# Side-chain changes in a minibinder against a Bacillota PHP domain protein

The target was a polymerase/histidinol phosphatase (PHP) N-terminal domain-containing protein from Bacillota.

Its sequence, possibly a single domain of the protein, was: MKYLIDTHTHTIASGHAYNTIDEMTRKAAQIGLPAIAFTEHTPKMPGSCGKLYFSNFKVLPREKFGVRRLFGCEANIMDYDGTLDMPDTLLEKMDIVIASFHIPCICPGTKEQNTQALVQVLENPLVDIIGHPDDSRYPVDFETVVRAAKQNNKFLELNNTSLKPDGPRSGARENDLCMLKLCMEHGVMITLGSDAHVEEDICNFSYAEELLKEVHFPDQLIANLDLDRFTALL

The starting binder, 74 residues long, was: SERMKKKARKIKRLFAEAARRRKSAKSFFLQKMAEAEARGASEEEFEEITKNYKDYLIEIAQDLKEDIMIELLD

Co-folded model of the target and the binder:
Amino acid sequence: MKYLIDTHTHTIASGHAYNTIDEMTRKAAQIGLPAIAFTEHTPKMPGSCGKLYFSNFKVLPREKFGVRRLFGCEANIMDYDGTLDMPDTLLEKMDIVIASFHIPCICPGTKEQNTQALVQVLENPLVDIIGHPDDSRYPVDFETVVRAAKQNNKFLELNNTSLKPDGPRSGARENDLCMLKLCMEHGVMITLGSDAHVEEDICNFSYAEELLKEVHFPDQLIANLDLDRFTALL
Amino acid sequence: SERMKKKARKIKRLFAEAARRRKSAKSFFLQKMAEAEARGASEEEFEEITKNYKDYLIEIAQDLKEDIMIELLD
Repeated sequence: MKYLIDTHTHTIASGHAYNTIDEMTRKAAQIGLPAIAFTEHTPKMPGSCGKLYFSNFKVLPREKFGVRRLFGCEANIMDYDGTLDMPDTLLEKMDIVIASFHIPCICPGTKEQNTQALVQVLENPLVDIIGHPDDSRYPVDFETVVRAAKQNNKFLELNNTSLKPDGPRSGARENDLCMLKLCMEHGVMITLGSDAHVEEDICNFSYAEELLKEVHFPDQLIANLDLDRFTALL
Repeated sequence: SERMKKKARKIKRLFAEAARRRKSAKSFFLQKMAEAEARGASEEEFEEITKNYKDYLIEIAQDLKEDIMIELLD
């Protein structure tokens, strides 16, 4: 397996995903994946776990079945000032923090409003990754977003689920191609996230890989290929 | 104890965060009221904007309470 980590997965704790932490870890071991990140939706996503879930990760082994585990969240962006639905005191406990737009949590704004929200989130020292910034319902100025990611040493996600034929985010292919070209230009690293909601989807990057090949995206800008470098930057 | 001093510092930060959210909420409320006035909005529209603001202030207070309780359980 080329990739050393899947940076974006969900379990039953997210409410609309269907495997336990153990099942997902066993599947990662079975496919030879060295590391997996668990990034549950935070409380404003309907059906997801409450804040207390995120407060007790200290009890979880960081390695099991020969697989290294990161425990974090996919925090919901709540407004155009970059407010998240998680307090700093919980975010500090996370191994990895993704922040994302989701329809139930924030109404799509103008391109300027959505861009401002992402810039504010990128300036947050507790956020590591902007998740799936590829939804045409939230138009953004990718030049501004990519430059802010570079300035703040943050990752932008290339989300495989966005790119599936029946994927949830319209216009994702064109948006991700634009994002990738700008990341190449400015030297911004990306993460590959499966956004798996079932164990069969762990490390499924097949659609993302088609885009990476199309733009000749350099391996040195793919965070998943160097686990030690990636974790040092979190 | 050192553990309790650390919790006190975190709780102080939680209060500061809630204060920032209240300030942002007030600014948003005033903007919505000004936009509604410029449109010649009805009394019902002004009442709805005010209700949404009051509900959000309650939400901020409830979030602060929950965040403090989680910190004390830690």

The site centred on the target's stretch of loop and helix from Met78 to Lys93, together with Lys44, Lys51 and Leu52. It offered charged side chains, backbone groups available for hydrogen bonding, and nonpolar surfaces such as Pro87.

Nothing here was measured experimentally; structures and binding effects alike were computational predictions. Each design was made from the current lead, initially the starting binder, and compared with it. Below, residues belong to the binder unless assigned to the target.

## Asparagine in place of Arg13

Predicted binding deteriorated with asparagine in place of Arg13. The arginine, in the first helix, had formed a salt bridge with target Glu92. Asparagine is shorter and neutral, so losing that pairing was a plausible cause, although the variant could not be placed reliably on the target.

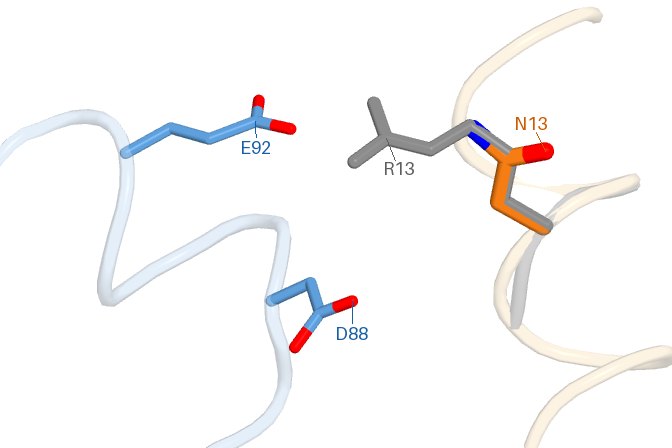
Asparagine (orange) in place of Arg13 (gray), overlaid on the earlier pose, with target Asp88 and Glu92 (blue). Dashes in these pictures mark polar contacts in a single prediction; the discussion ignores those that don't recur across predictions.

## Aspartate in place of Glu59, phenylalanine in place of Leu73

The design with aspartate at 59 and phenylalanine at 73 lost to the current lead on predicted affinity. In the second helix, Glu59 had paired with target Lys44, while Leu73 had grazed target Leu52. Shortening the acid or adding a bulky ring could have hurt, but no dependable model of the complex emerged.

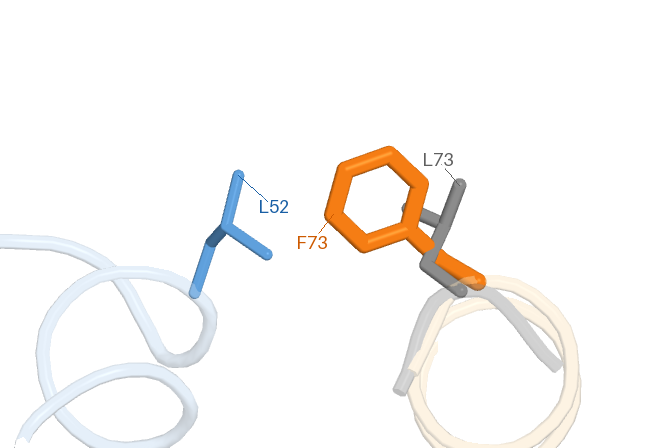
Phenylalanine in place of Leu73, with target Leu52.

## Threonine in place of Lys10, tyrosine in place of Asp74

With threonine at 10 and tyrosine at 74, the prediction honestly looked like a step backward. Lys10 had rested against target Thr89, and Asp74, at the chain's end, had formed salt bridges with target Lys58 and Lys93. The new contacts were uncertain, but a neutral tyrosine side chain could not replace that charge.

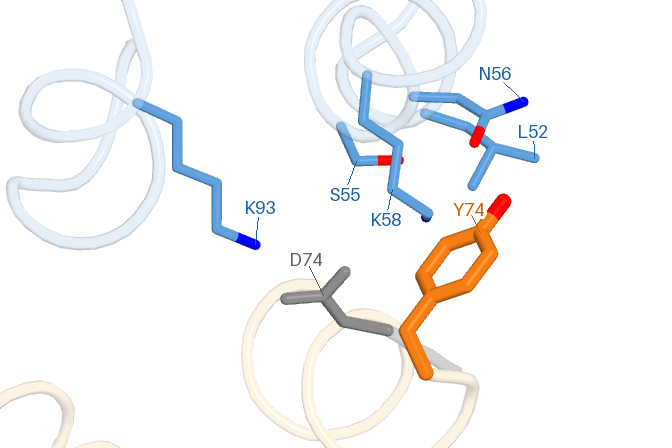
Tyrosine in place of Asp74, with target Ser55, Lys58 and Lys93.

## Glutamine in place of Ile70

Modelled binding weakened with glutamine in place of Ile70. Isoleucine had nestled against target Lys51, Leu52 and Leu90, and the variant had no convincing bound position. A polar amide probably suited these leucines poorly, since it would give up water without gaining hydrogen bonds from their side chains.

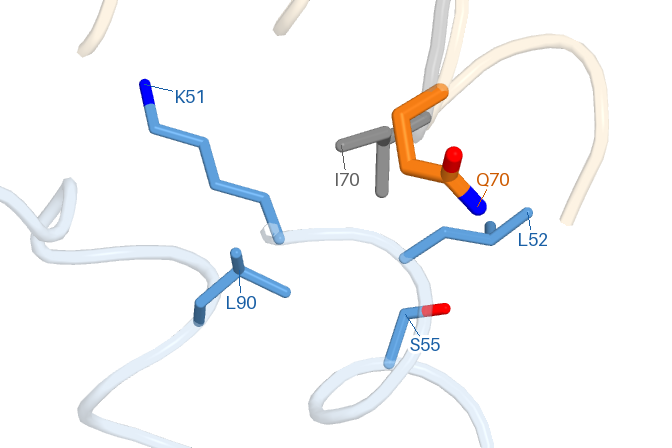
Glutamine in place of Ile70, overlaid on the earlier pose, with target Lys51, Leu52 and Leu90.

## Leucine in place of Lys10, tyrosine in place of Asp63

The design carrying leucine at 10 and tyrosine at 63 fell behind the current lead on computed affinity. Lys10 had met target Thr89, and Asp63 had only brushed target Lys51. Removing an acid near that lysine may have cost some attraction, but the new arrangement was unresolved and neither change was isolated.

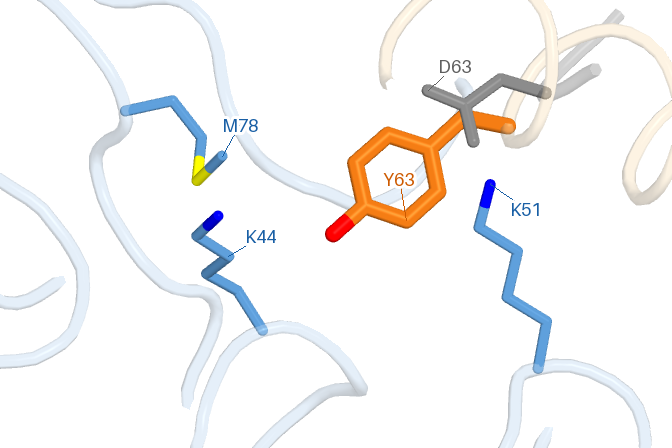
Tyrosine in place of Asp63, with target Lys44, Lys51 and Met78.

## Serine in place of Lys10, tyrosine in place of Asp63, tryptophan in place of Ile70

Serine at 10, tyrosine at 63 and tryptophan at 70 together looked like a setback in the prediction. They altered the contact with target Thr89, the charge near target Lys51 and the packing against target Leu52 and Leu90. Without a trustworthy pose, any of the three remained suspect.

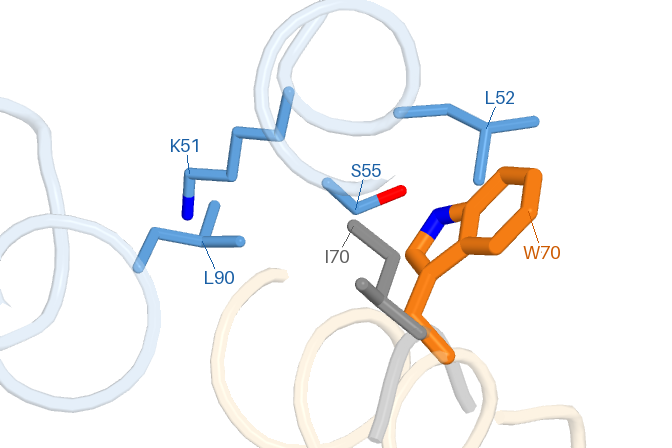
Tryptophan in place of Ile70, overlaid on the earlier pose, with target Lys51, Leu52 and Leu90.

## Glutamine in place of Glu59, aspartate in place of Glu66, histidine in place of Leu73

Expected binding declined with glutamine at 59, aspartate at 66 and histidine at 73. Glutamine removed the charge that had paired with target Lys44, aspartate shortened a side chain lying against target Lys51, and histidine brought polarity near target Leu52. Each could have contributed, though the new contacts could not be established.

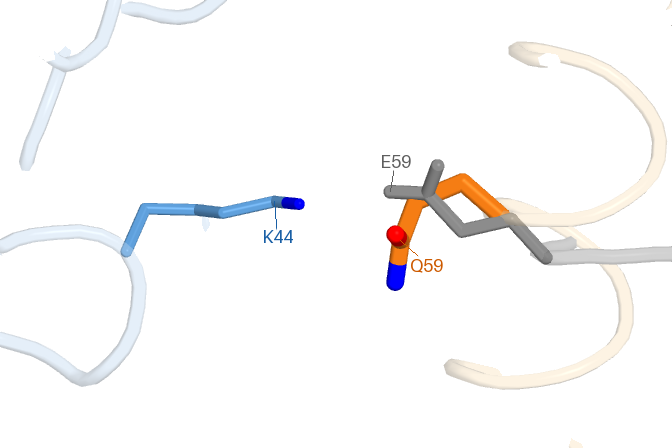
Glutamine in place of Glu59, with target Lys44.

## Leucine in place of Arg13, phenylalanine in place of Leu14, valine in place of Ile70

Against the current lead, the design with leucine at 13, phenylalanine at 14 and valine at 70 lost on predicted affinity. Its placement was uncertain, but leucine could not keep the salt bridge to target Glu92. Phenylalanine may have crowded target Pro87 and Thr89, where Leu14 had sat, while valine offered the target's leucines less surface.

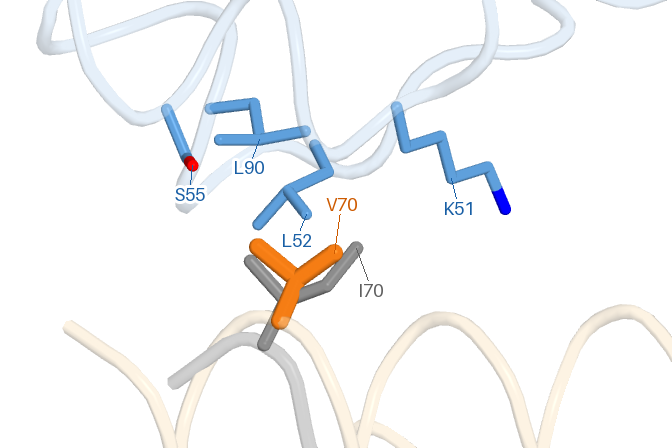
Valine in place of Ile70, with target Lys51, Leu52 and Leu90.

## Aspartate in place of Glu66, histidine in place of Glu71, glutamate in place of Asp74

Aspartate at 66, histidine at 71 and glutamate at 74 amounted to a predicted step backward. Glu66 had leaned on target Lys51, Glu71 had skimmed target Thr89, and Asp74 had paired with target Lys58 and Lys93. Exchanging acids preserves charge but alters reach, which may have mattered; the model was too uncertain to tell.

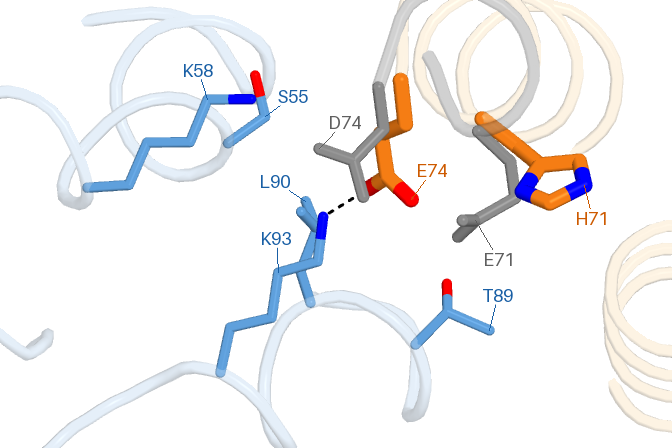
Glutamate in place of Asp74 and histidine in place of Glu71, with target Lys58, Thr89 and Lys93.

## Tryptophan in place of Ile70

Computed binding deteriorated with tryptophan alone in place of Ile70. No reliable complex resulted. Tryptophan is largely nonpolar, so its bulk or flat shape may have been the difficulty where isoleucine had met target Lys51, Leu52 and Leu90.

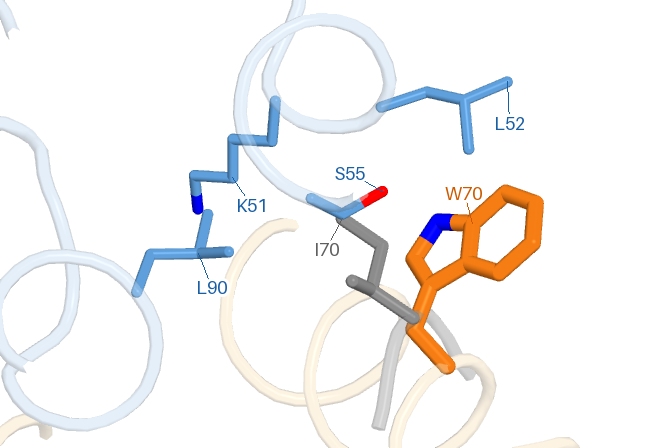
Tryptophan in place of Ile70, with target Lys51, Leu52, Ser55 and Leu90.

## Glutamine in place of Arg13, leucine in place of Glu17, methionine in place of Ile70

The design with glutamine at 13, leucine at 17 and methionine at 70 trailed the current lead on predicted affinity. Glu17 had touched target Pro87, close to the like charge of target Asp88. Any relief from removing that acid was perhaps outweighed by losing the bridge to target Glu92 or the branched shape at 70. The binding geometry remained unclear.

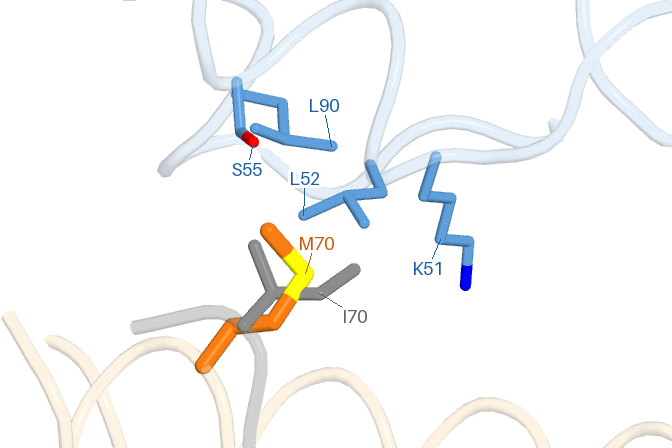
Methionine in place of Ile70, with target Lys51, Leu52 and Leu90.

## Asparagine in place of Lys10

With asparagine in place of Lys10, the prediction honestly looked like a large improvement, and this design became the current lead. Both side chains lay against target Thr89, so that contact did not explain the gain. Simply removing lysine was not an established explanation either, since threonine, leucine and serine had appeared in losing designs, albeit alongside other changes.

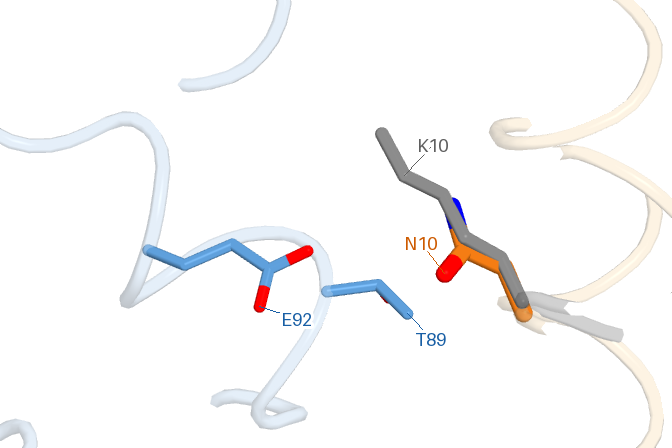
Asparagine in place of Lys10, with target Thr89 and Glu92.

## Alanine in place of Ser24

Predicted binding deteriorated sharply with alanine in place of Ser24. Serine had hydrogen-bonded to target Asp81, whereas alanine, lacking the hydroxyl, made no lasting contact. Leu14 and Glu17 also lost their packing against target Pro87, and Glu17 lost a hydrogen bond to the backbone of target Asp88. This suggested that one small polar residue helped seat much of the first helix.

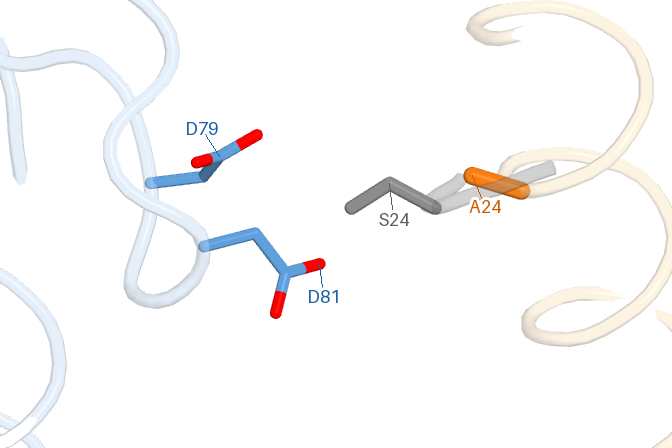
Alanine in place of Ser24, with target Asp79 and Asp81.

## Valine in place of both Leu14 and Thr50

The design with valines at 14 and 50 lost heavily to the current lead on modelled affinity. Leu14 had covered target Pro87 and Thr89, while Thr50 had no persistent target contact. With no credible pose, reduced packing at 14 could not be separated from an effect of Val50 on the binder itself.

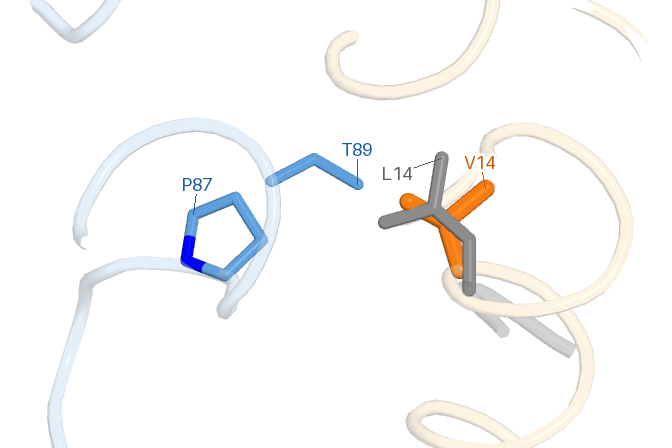
Valine in place of Leu14, with target Pro87 and Thr89.

## Phenylalanine in place of Leu14, lysine in place of Glu17, alanine in place of Gln31

Phenylalanine at 14, lysine at 17 and alanine at 31 looked like a long step backward in the prediction. Leu14 and Glu17 had shared target Pro87, and Gln31 had scarcely reached target Gln113. Lysine might seem a natural partner for target Asp88, but Glu17 had also bonded to that residue's backbone. Losing this bond or crowding at 14 may have hurt, though the new contacts were unknown.

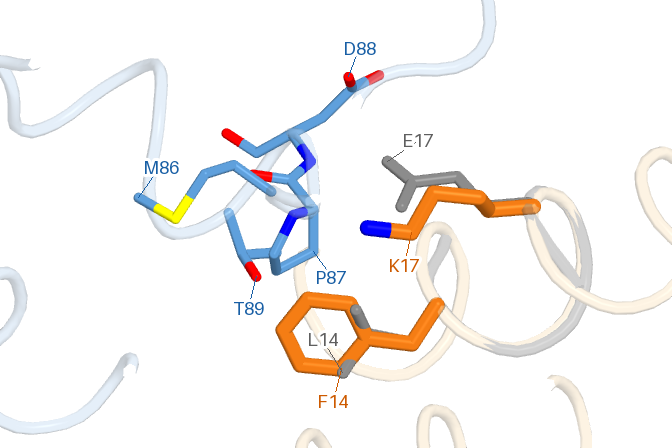
Lysine in place of Glu17 and phenylalanine in place of Leu14, overlaid on the earlier pose, with target Pro87, Asp88 and Thr89.

## Glutamine in place of Leu14, tyrosine in place of Glu17, asparagine in place of Ile70

Computed binding worsened with glutamine at 14, tyrosine at 17 and asparagine at 70. The binder sat differently: Gln14 and Tyr17 met target Pro125 instead of Pro87, Tyr17 also reached target Leu234, and Asn70 held no steady contact. Making two nonpolar contact residues polar probably loosened its hold on the original site.

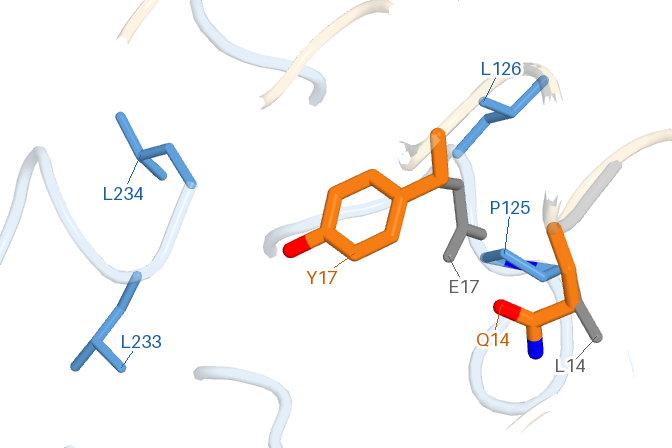
Tyrosine in place of Glu17 and glutamine in place of Leu14, with the old binder overlaid on the new pose beside target Pro125 and Leu234.

## Valine in place of Leu14, tyrosine in place of Glu17, methionine in place of Arg22

The design with valine at 14, tyrosine at 17 and methionine at 22 won on predicted affinity and became the current lead, retaining Asn10. Tyr17 lay against target Met86 and Pro87 and hydrogen-bonded to the backbone of target Leu84 and Met86, with no charge to repel target Asp88. Val14 only grazed target Pro87 and Thr89, and position 22 still made no lasting contact. Elsewhere, Arg13 gained packing against target Thr89, and Arg21 against target Met78.

Tyrosine's ring and hydroxyl offered the likeliest explanation, but it was never tested alone, and it had not rescued the preceding design.

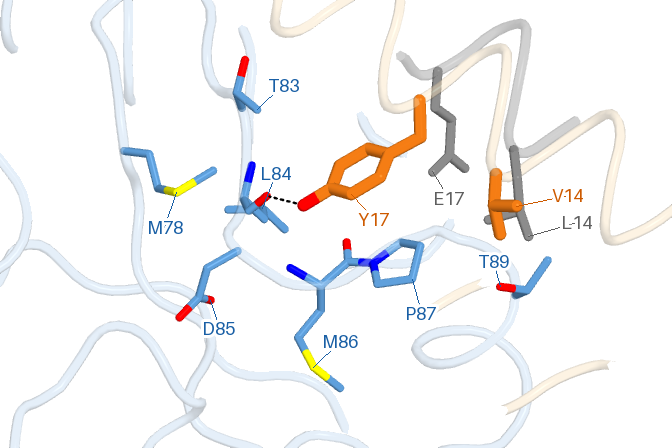
Tyrosine in place of Glu17 and valine in place of Leu14, with target Leu84, Met86, Pro87 and Thr89.

## Arginine in place of Met22, valine in place of Glu71

Restoring arginine at 22 and placing valine at 71 looked like an improvement in predicted binding, and both changes were kept. Neither residue at 22 engaged the target steadily, and Val71 merely brushed target Thr89, as glutamate had. The contacts did not account for the gain.

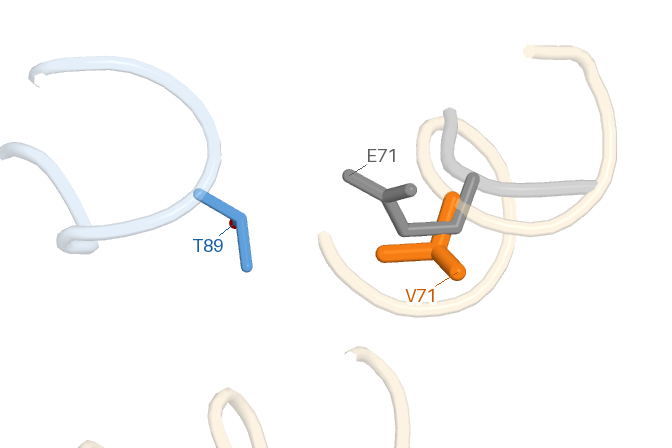
Valine in place of Glu71, with target Thr89.

## What this target wanted from a binder

That last design was the best overall, with far better predicted binding than the start. It carried Asn10, Val14, Tyr17 and Val71.

Its sequence was: SERMKKKARNIKRVFAYAARRRKSAKSFFLQKMAEAEARGASEEEFEEITKNYKDYLIEIAQDLKEDIMIVLLD

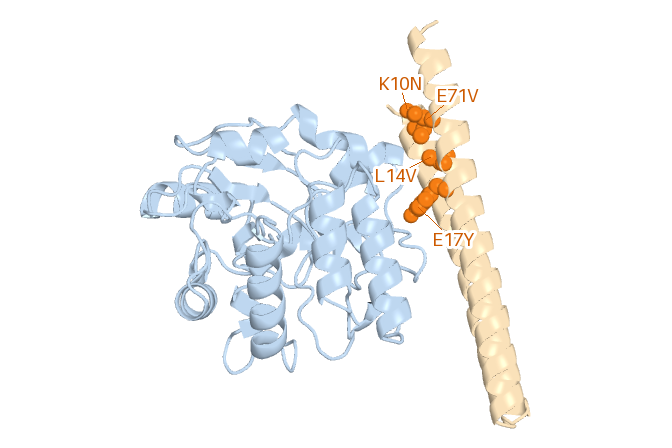
The final complex, with the target pale blue, the binder pale orange and side chains differing from the start as orange spheres.

Along the first helix, the predictions favored asparagine at 10 beside target Thr89, arginine at 13 to pair with target Glu92, and serine at 24, which finally hydrogen-bonded to target Asp79 and Asp81. Single changes supported all three. In combination, they favored tyrosine at 17 against the target's Leu84 to Pro87 loop and an aliphatic residue at 14. Arg21 against target Met78 and Thr83, and Phe28 against target Tyr80, added packing but were never varied.

Along the second helix and tail, the predictions favored isoleucine at 70 against target Lys51 and Leu52. They also favored keeping Glu59, Glu66 and Asp74 facing target Lys44, Lys51 and Lys93, respectively, although that evidence came from combined changes. Asp67, never varied, also paired with target Lys51.

The choices to avoid, by these predictions, were a polar or very bulky residue at 70, loss of the hydroxyl at 24 or the charge at 13, and, less certainly, phenylalanine at 14 or altered charge or reach in the acids facing the target's lysines.